A tryptophan on a helix of the target, a bacterial DUF2442 domain-containing protein, marked the site: all three CDR loops of the starting nanobody met there. An acidic strand and stretches of loop completed the surface.

Target sequence: MKSEKAGIVTSENRTEVTNVSSHGIWIYHIGKEYFLDYDKFPWFKNAKIGEVVNIETPSEEHFYWPDLDVDLHLESIKHPEKFPLMSKED

Starting nanobody: EVQLVESGGGVVQPGGSLRLSCAASGFPVSLYIMAWYRQAAGIERELIASISWLGIIYYVDSVKGRFTISRDNSENTMYLQMNSLRAEDTGLYYCARLSLSTGEPKYWGQGTLVTVSS

Structure prediction before any mutation:
Amino acid sequence: MKSEKAGIVTSENRTEVTNVSSHGIWIYHIGKEYFLDYDKFPWFKNAKIGEVVNIETPSEEHFYWPDLDVDLHLESIKHPEKFPLMSKED
Amino acid sequence: EVQLVESGGGVVQPGGSLRLSCAASGFPVSLYIMAWYRQAAGIERELIASISWLGIIYYVDSVKGRFTISRDNSENTMYLQMNSLRAEDTGLYYCARLSLSTGEPKYWGQGTLVTVSS
């Protein structure tokens, strides 16, 4: 008679900055890696390393860097040219 | 502290022009999504123009061809050039900094009044 909760080890919400290069930063998020080049994500280029690595995930699709006041949606990382999405135009 | 201060509003006759300014402090305008809203009496604020950190510009149909949004990064200021003004352009004009993730307004200025009347 032993009841045991299912395993609690989870990486689903695990997010971190994994690399900082001369061209951009890499983040790991829920089993995938994303590259944020400085041309499209300029907040990181001249930031201090401590500011860049201090990343929060309010949800699985939202990222916040409190030291930089940068709030990104996962879709903004994938398709930064589509923001703001004010309307679906031609 | 993020602050936005609009200026340049006034009284103008139909067909006239005005240039609004939005001076920003606490952040560089070039790195965020900046927008102009307007509010007529008794109506909710309406987004009329925006410019992203990548320079992508949006206009609502009613101002296309008449209004031009721009920014001057050295002055940390956004502008709205308003030409061919009409009576329906009368209202309080606000600048805003939008959320990078949702596109919803996050910070507002106090507004500057534009009156188009003869």

All structures and binding effects described here were computed, not measured. Residues are numbered sequentially along each chain, not by an antibody scheme. Each variant added a binder mutation to the incumbent, the best design so far, and replaced it only if predicted to bind better.

## Variant 1: p.Trp53Pro

In CDR2, Trp53 lay against target Pro42 and Trp43 and hydrogen-bonded to the backbone of target Lys40. Following p.Trp53Pro, the target was predicted to be bound less well than by the incumbent. No reliable model of the complex emerged, but proline lacks both the broad indole face and its hydrogen-bond donor, and may also have distorted the loop.

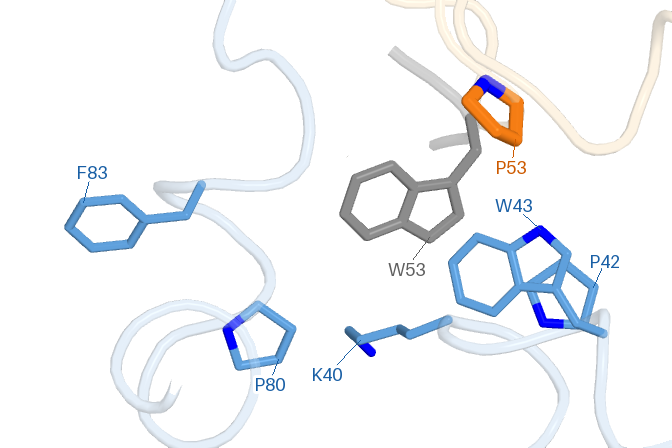
The p.Trp53Pro site, with the old side chain gray, the new one orange, and target residues including Lys40, Pro42 and Trp43 blue. Only one of the repeated predictions is pictured each time, with dashes for its possible hydrogen bonds; the text goes by what most predictions agree on, which may be fewer bonds.

## Variant 2: p.Ser99Thr

Ser99, in CDR3, made a hydrogen bond to target Asp71. For p.Ser99Thr, the predicted call was little change in binding, so serine stayed. Threonine only grazed Asp71, suggesting that the bond had contributed little.

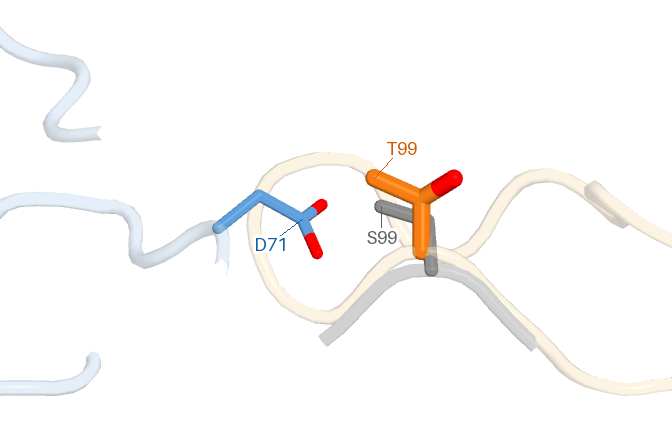
Mutation p.Ser99Thr beside target Asp71.

## Variant 3: p.Trp53Leu

The p.Trp53Leu mutation put a smaller hydrophobic residue where tryptophan met target Lys40, Pro42 and Trp43. The complex showed impaired predicted binding and could not be modelled with confidence. Hydrophobicity alone was apparently insufficient, since leucine offers neither a flat ring nor a side-chain hydrogen bond.

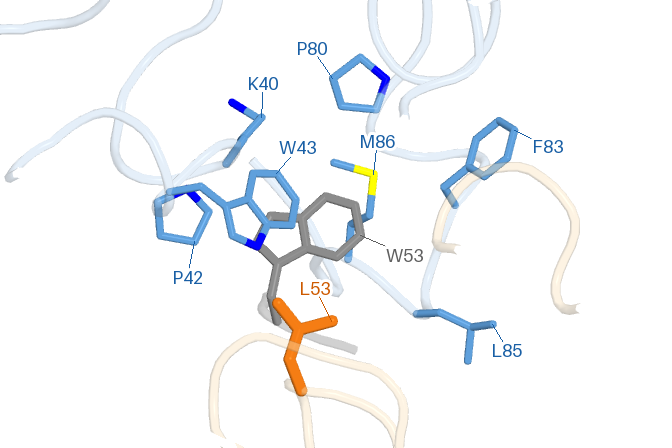
Mutation p.Trp53Leu with target residues including Lys40, Pro42 and Trp43.

## Variant 4: p.Ile33Val

Ile33, in CDR1, rested on target Pro84, and p.Ile33Val shortened it by a carbon. This amounted to a neutral mutation for predicted binding and was not kept. Valine still reached Pro84, which probably explained the tolerance, although binder Leu100 lost contact with target Val70.

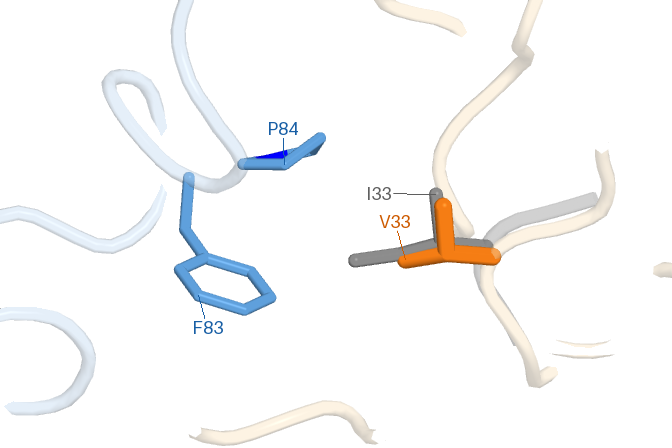
Mutation p.Ile33Val near target Phe83 and Pro84.

## Variant 5: p.Arg97His

Arg97, in CDR3, formed a salt bridge with target Asp69. Within the binder, p.Arg97His decreased the predicted affinity. The resulting geometry was uncertain, but histidine, shorter and mostly uncharged at neutral pH, was unlikely to sustain that ion pair.

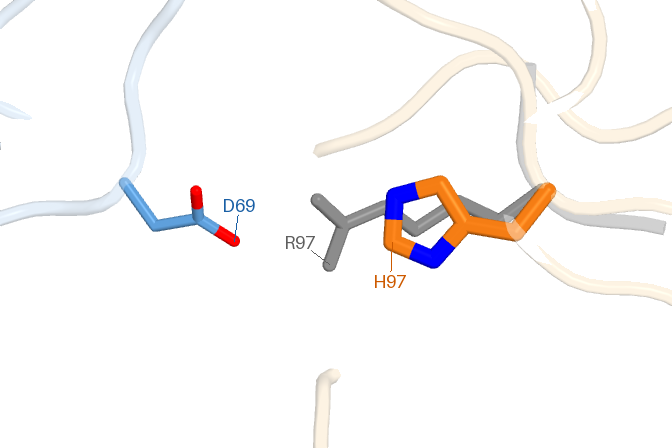
Mutation p.Arg97His beside target Asp69.

## Variant 6: p.Leu54Tyr

Leu54, in CDR2, nestled against target Lys40 and Pro80. As a result of p.Leu54Tyr, computed affinity fell. There was no trustworthy structure to inspect, so crowding of those target loops by the larger ring remained a conjecture.

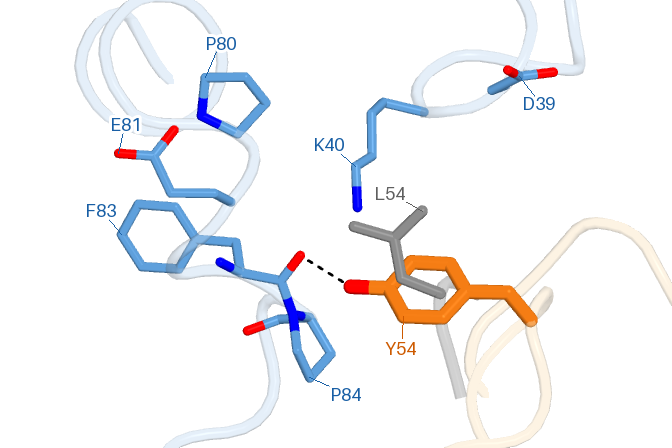
Mutation p.Leu54Tyr among target residues including Lys40, Pro80 and Glu81.

## Variant 7: p.Tyr32Lys

Tyr32, in CDR1, hydrogen-bonded to the backbone of target Leu68 and Asp69. Following p.Tyr32Lys, the target was predicted to be bound more tightly, and this variant became the incumbent.

Lysine kept the backbone bond to Asp69 and added a salt bridge to its side chain, while binder Lys106 lost its own bridge there. A positive charge probably suited this acidic strand better than a neutral phenol.

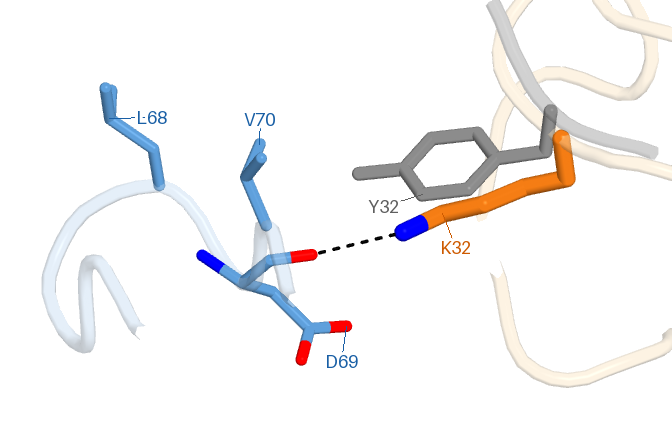
Mutation p.Tyr32Lys with target Leu68, Asp69 and Val70.

## Variant 8: p.Lys32Arg

The new Lys32 engaged both the backbone and the carboxylate of target Asp69. For p.Lys32Arg, the predicted call was enhanced binding, and arginine was carried forward.

Arg32 gave up the salt bridge but bonded to the backbone of both target Leu68 and Asp69. Binder Lys106 regained its bridge to Asp69, and binder Leu100 reached target Leu72. The forked guanidinium group plausibly combined tyrosine's backbone contacts with lysine's charge.

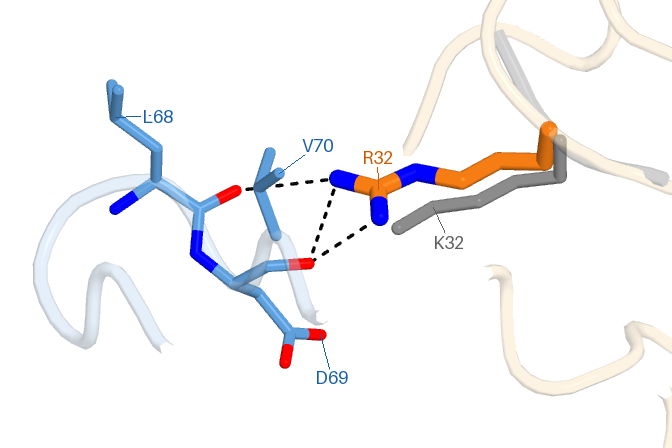
Mutation p.Lys32Arg with target Leu68, Asp69 and Val70.

## Variant 9: p.Ser101Arg

Ser101, in CDR3, lay along target Asp71, Leu72 and His73, bonding to Asp71 through both backbone and side chain. Following p.Ser101Arg, the complex showed essentially unchanged predicted binding, and serine stayed.

Arginine preserved the backbone pairing, formed a salt bridge with Asp71 and touched target His62, while binder Tyr58 picked up target Leu85. However, binder Ser99 and Leu100 lost their hydrogen bonds to Asp71, and Leu100 its packing there, so gains and losses may have cancelled.

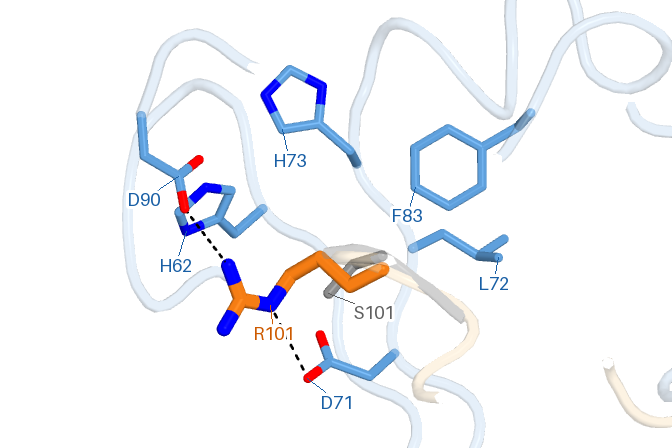
Mutation p.Ser101Arg with target residues including His62, Asp71, Leu72 and His73.

## Variant 10: p.Ser99Asn

With p.Ser99Asn, an amide replaced the hydroxyl that bonded to target Asp71. This proved a downgrade to predicted binding. Asparagine still bonded to Asp71, while binder Leu100 slipped away from target Leu72. The amide may have strained the loop, but the contacts offered no clear explanation.

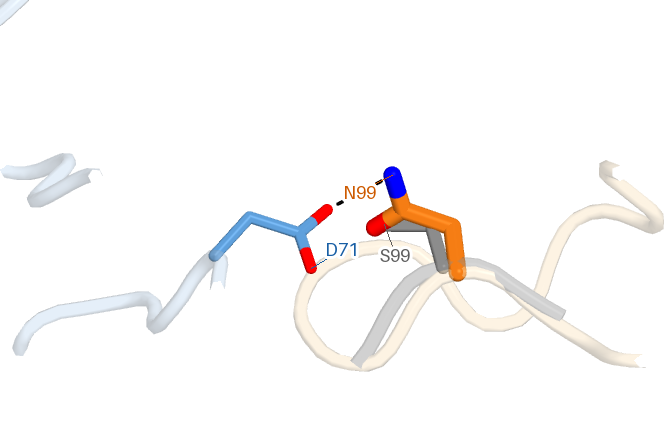
Mutation p.Ser99Asn beside target Asp71.

## Variant 11: p.Tyr58Asn

Tyr58, in CDR2, leaned on target Met86. The p.Tyr58Asn change did not appreciably alter the binder's predicted affinity and was not retained. Asparagine made no persistent contact with the target, suggesting that this packing had been dispensable.

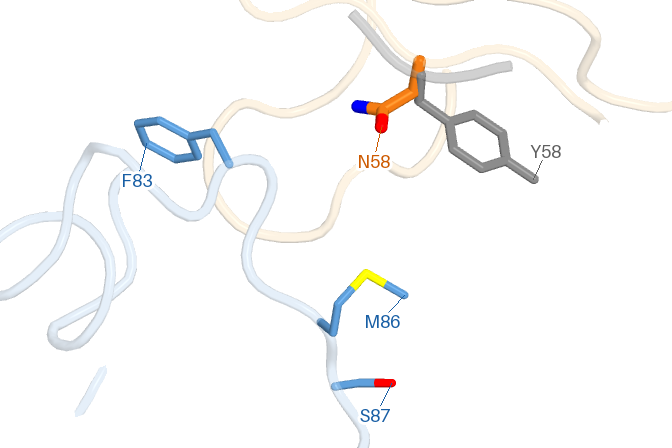
Mutation p.Tyr58Asn with target Phe83, Met86 and Ser87.

## Variant 12: p.Leu100Tyr

Leu100, in CDR3, sat among target Trp43, Val70, Asp71 and Leu72, its backbone bonded to Asp71. After p.Leu100Tyr, computed affinity held, and leucine stayed. Tyrosine added a hydrogen bond to Trp43 but lost Leu72, while binder Ser101 gained a backbone bond to Asp71. The position apparently had room for either large side chain.

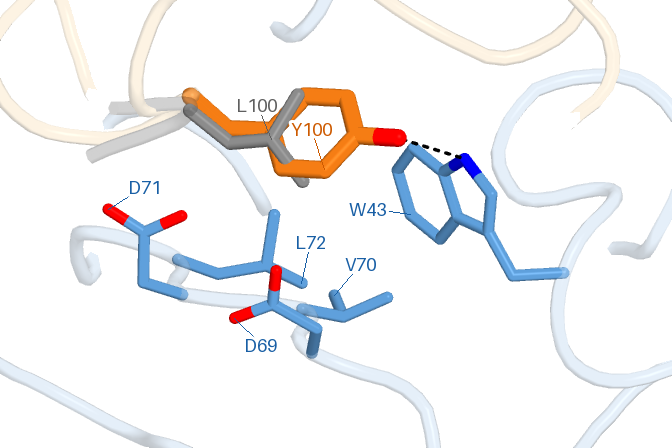
Mutation p.Leu100Tyr with target residues including Trp43, Val70, Asp71 and Leu72.

## Variant 13: p.Ser99Ala

The p.Ser99Ala mutation removed the hydroxyl that bonded to target Asp71. The target was predicted to be bound about as well as by the incumbent, which remained in place.

Alanine scarcely reached Asp71, though a new backbone bond from binder Ser101 to that residue may have compensated. Binder Leu100 again lost target Leu72, so that loss alone was unlikely to explain the asparagine result.

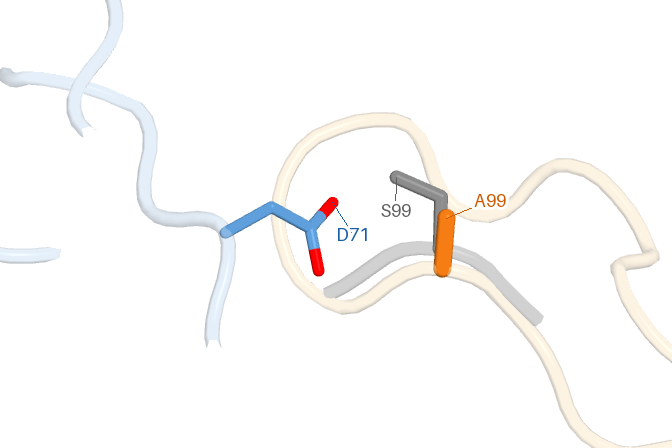
Mutation p.Ser99Ala beside target Asp71.

## Variant 14: p.Arg32Trp

Binder Arg32 held the backbone of target Leu68 and Asp69. For p.Arg32Trp, the predicted call was reduced binding. Tryptophan settled against target Trp43, Asp69 and Val70, but this packing apparently could not replace the lost charge and hydrogen bonds.

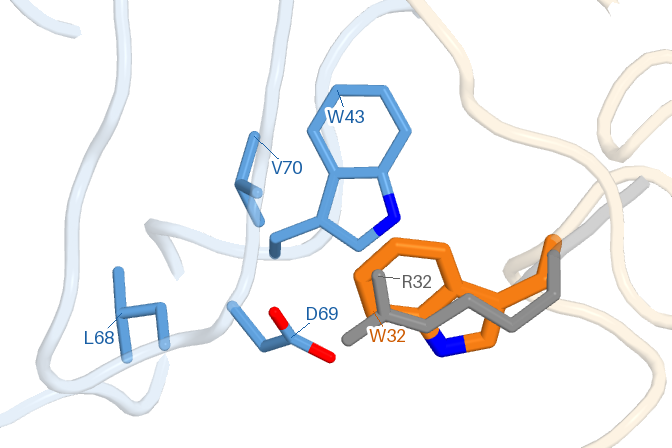
Mutation p.Arg32Trp with target Trp43, Leu68, Asp69 and Val70.

## Variant 15: p.Arg97Ser

The p.Arg97Ser mutation cut back the side chain that formed a salt bridge with target Asp69. The complex showed severely impaired predicted binding. Serine found no lasting contact, and although binder Arg32 now bridged to Asp69, that was no rescue. Together with the histidine result, this pointed to Arg97 as an anchor.

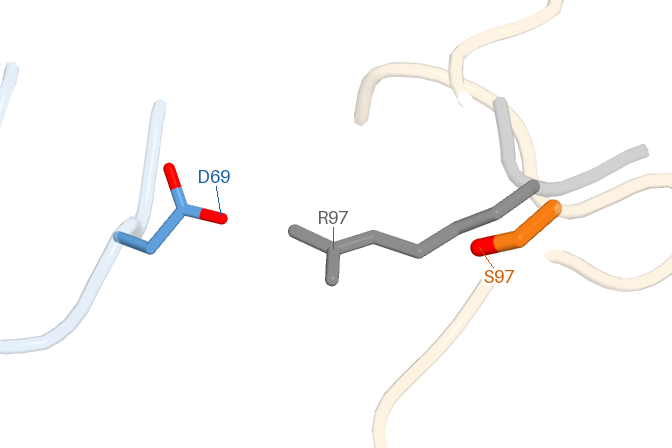
Mutation p.Arg97Ser beside target Asp69.

## Variant 16: p.Ser99Lys

Binder Ser99 still hydrogen-bonded to target Asp71. The p.Ser99Lys change increased predicted affinity, making this variant the incumbent.

Lysine merely brushed Asp71. Binder Ser101 gained a backbone bond to that residue, but it had also done so with alanine, without benefit. Longer-range attraction to the acidic strand was a possible cause, though the contacts did not establish one.

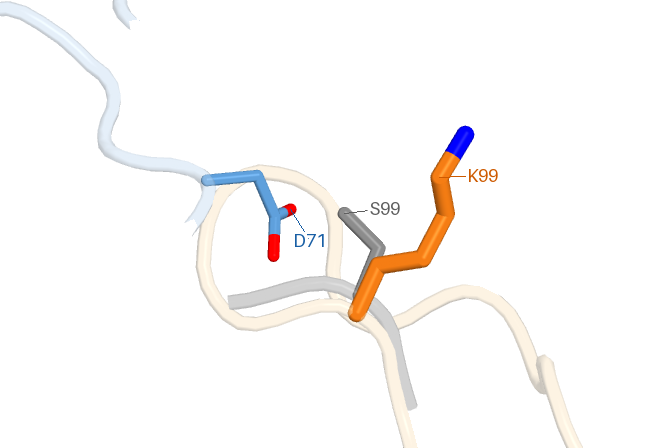
Mutation p.Ser99Lys beside target Asp71.

## Variant 17: p.Lys99Thr

Binder Lys99 had only a glancing contact with target Asp71. After p.Lys99Thr, predicted affinity held, and lysine stayed. Threonine's contact was similarly faint. Because threonine had now matched both serine and lysine, albeit in different backgrounds, lysine's advantage and any role for its charge deserved caution.

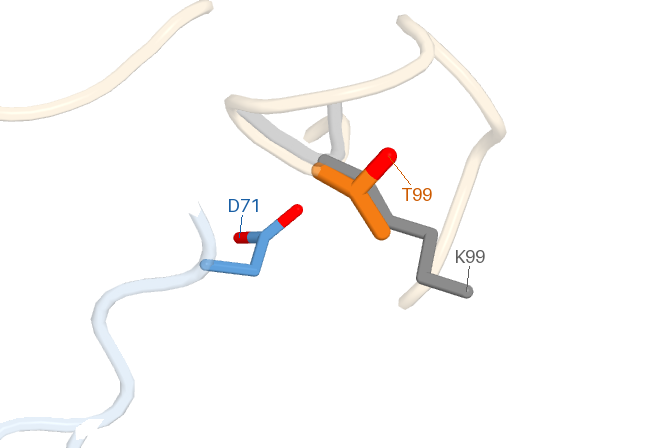
Mutation p.Lys99Thr beside target Asp71.

## The resulting design

The best design carried p.Tyr32Arg and p.Ser99Lys. It was predicted to bind far better than the starting nanobody, with moderate confidence in the modelled interface.

Final sequence: EVQLVESGGGVVQPGGSLRLSCAASGFPVSLRIMAWYRQAAGIERELIASISWLGIIYYVDSVKGRFTISRDNSENTMYLQMNSLRAEDTGLYYCARLKLSTGEPKYWGQGTLVTVSS

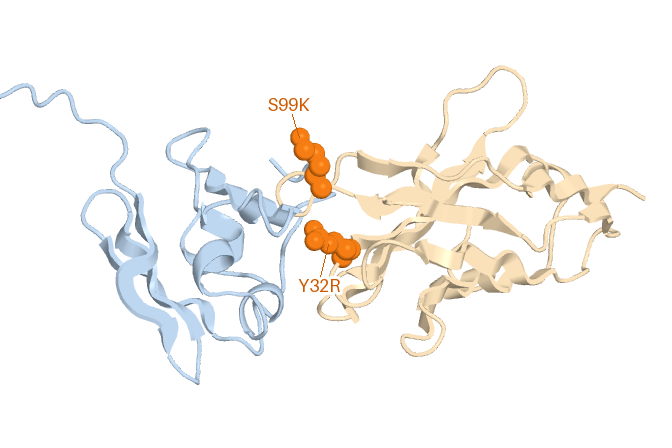
The final complex, with the target pale blue, the binder pale orange, and the side chains from p.Tyr32Arg and p.Ser99Lys as orange spheres.

The predictions favored positive, hydrogen-bonding side chains around target Asp69: binder Arg97 for the salt bridge, accompanied by Lys106, and Arg32 for the target backbone. Against target Pro42 and Trp43 they favored binder Trp53, with Leu54 on the neighboring loops. Binder Leu31 and Ile56 also made contacts but were never varied.

Along target Asp71, the models kept a large, mostly hydrophobic residue at binder position 100 and backbone pairing at 101. Binder positions 33 and 58 tolerated the smaller residues tried, and 99 accepted several, with a tentative preference for lysine. The predictions argued against replacing Arg97 with a shorter, neutral residue, exchanging Trp53 for proline or leucine, or placing tyrosine at 54, tryptophan at 32 or asparagine at 99.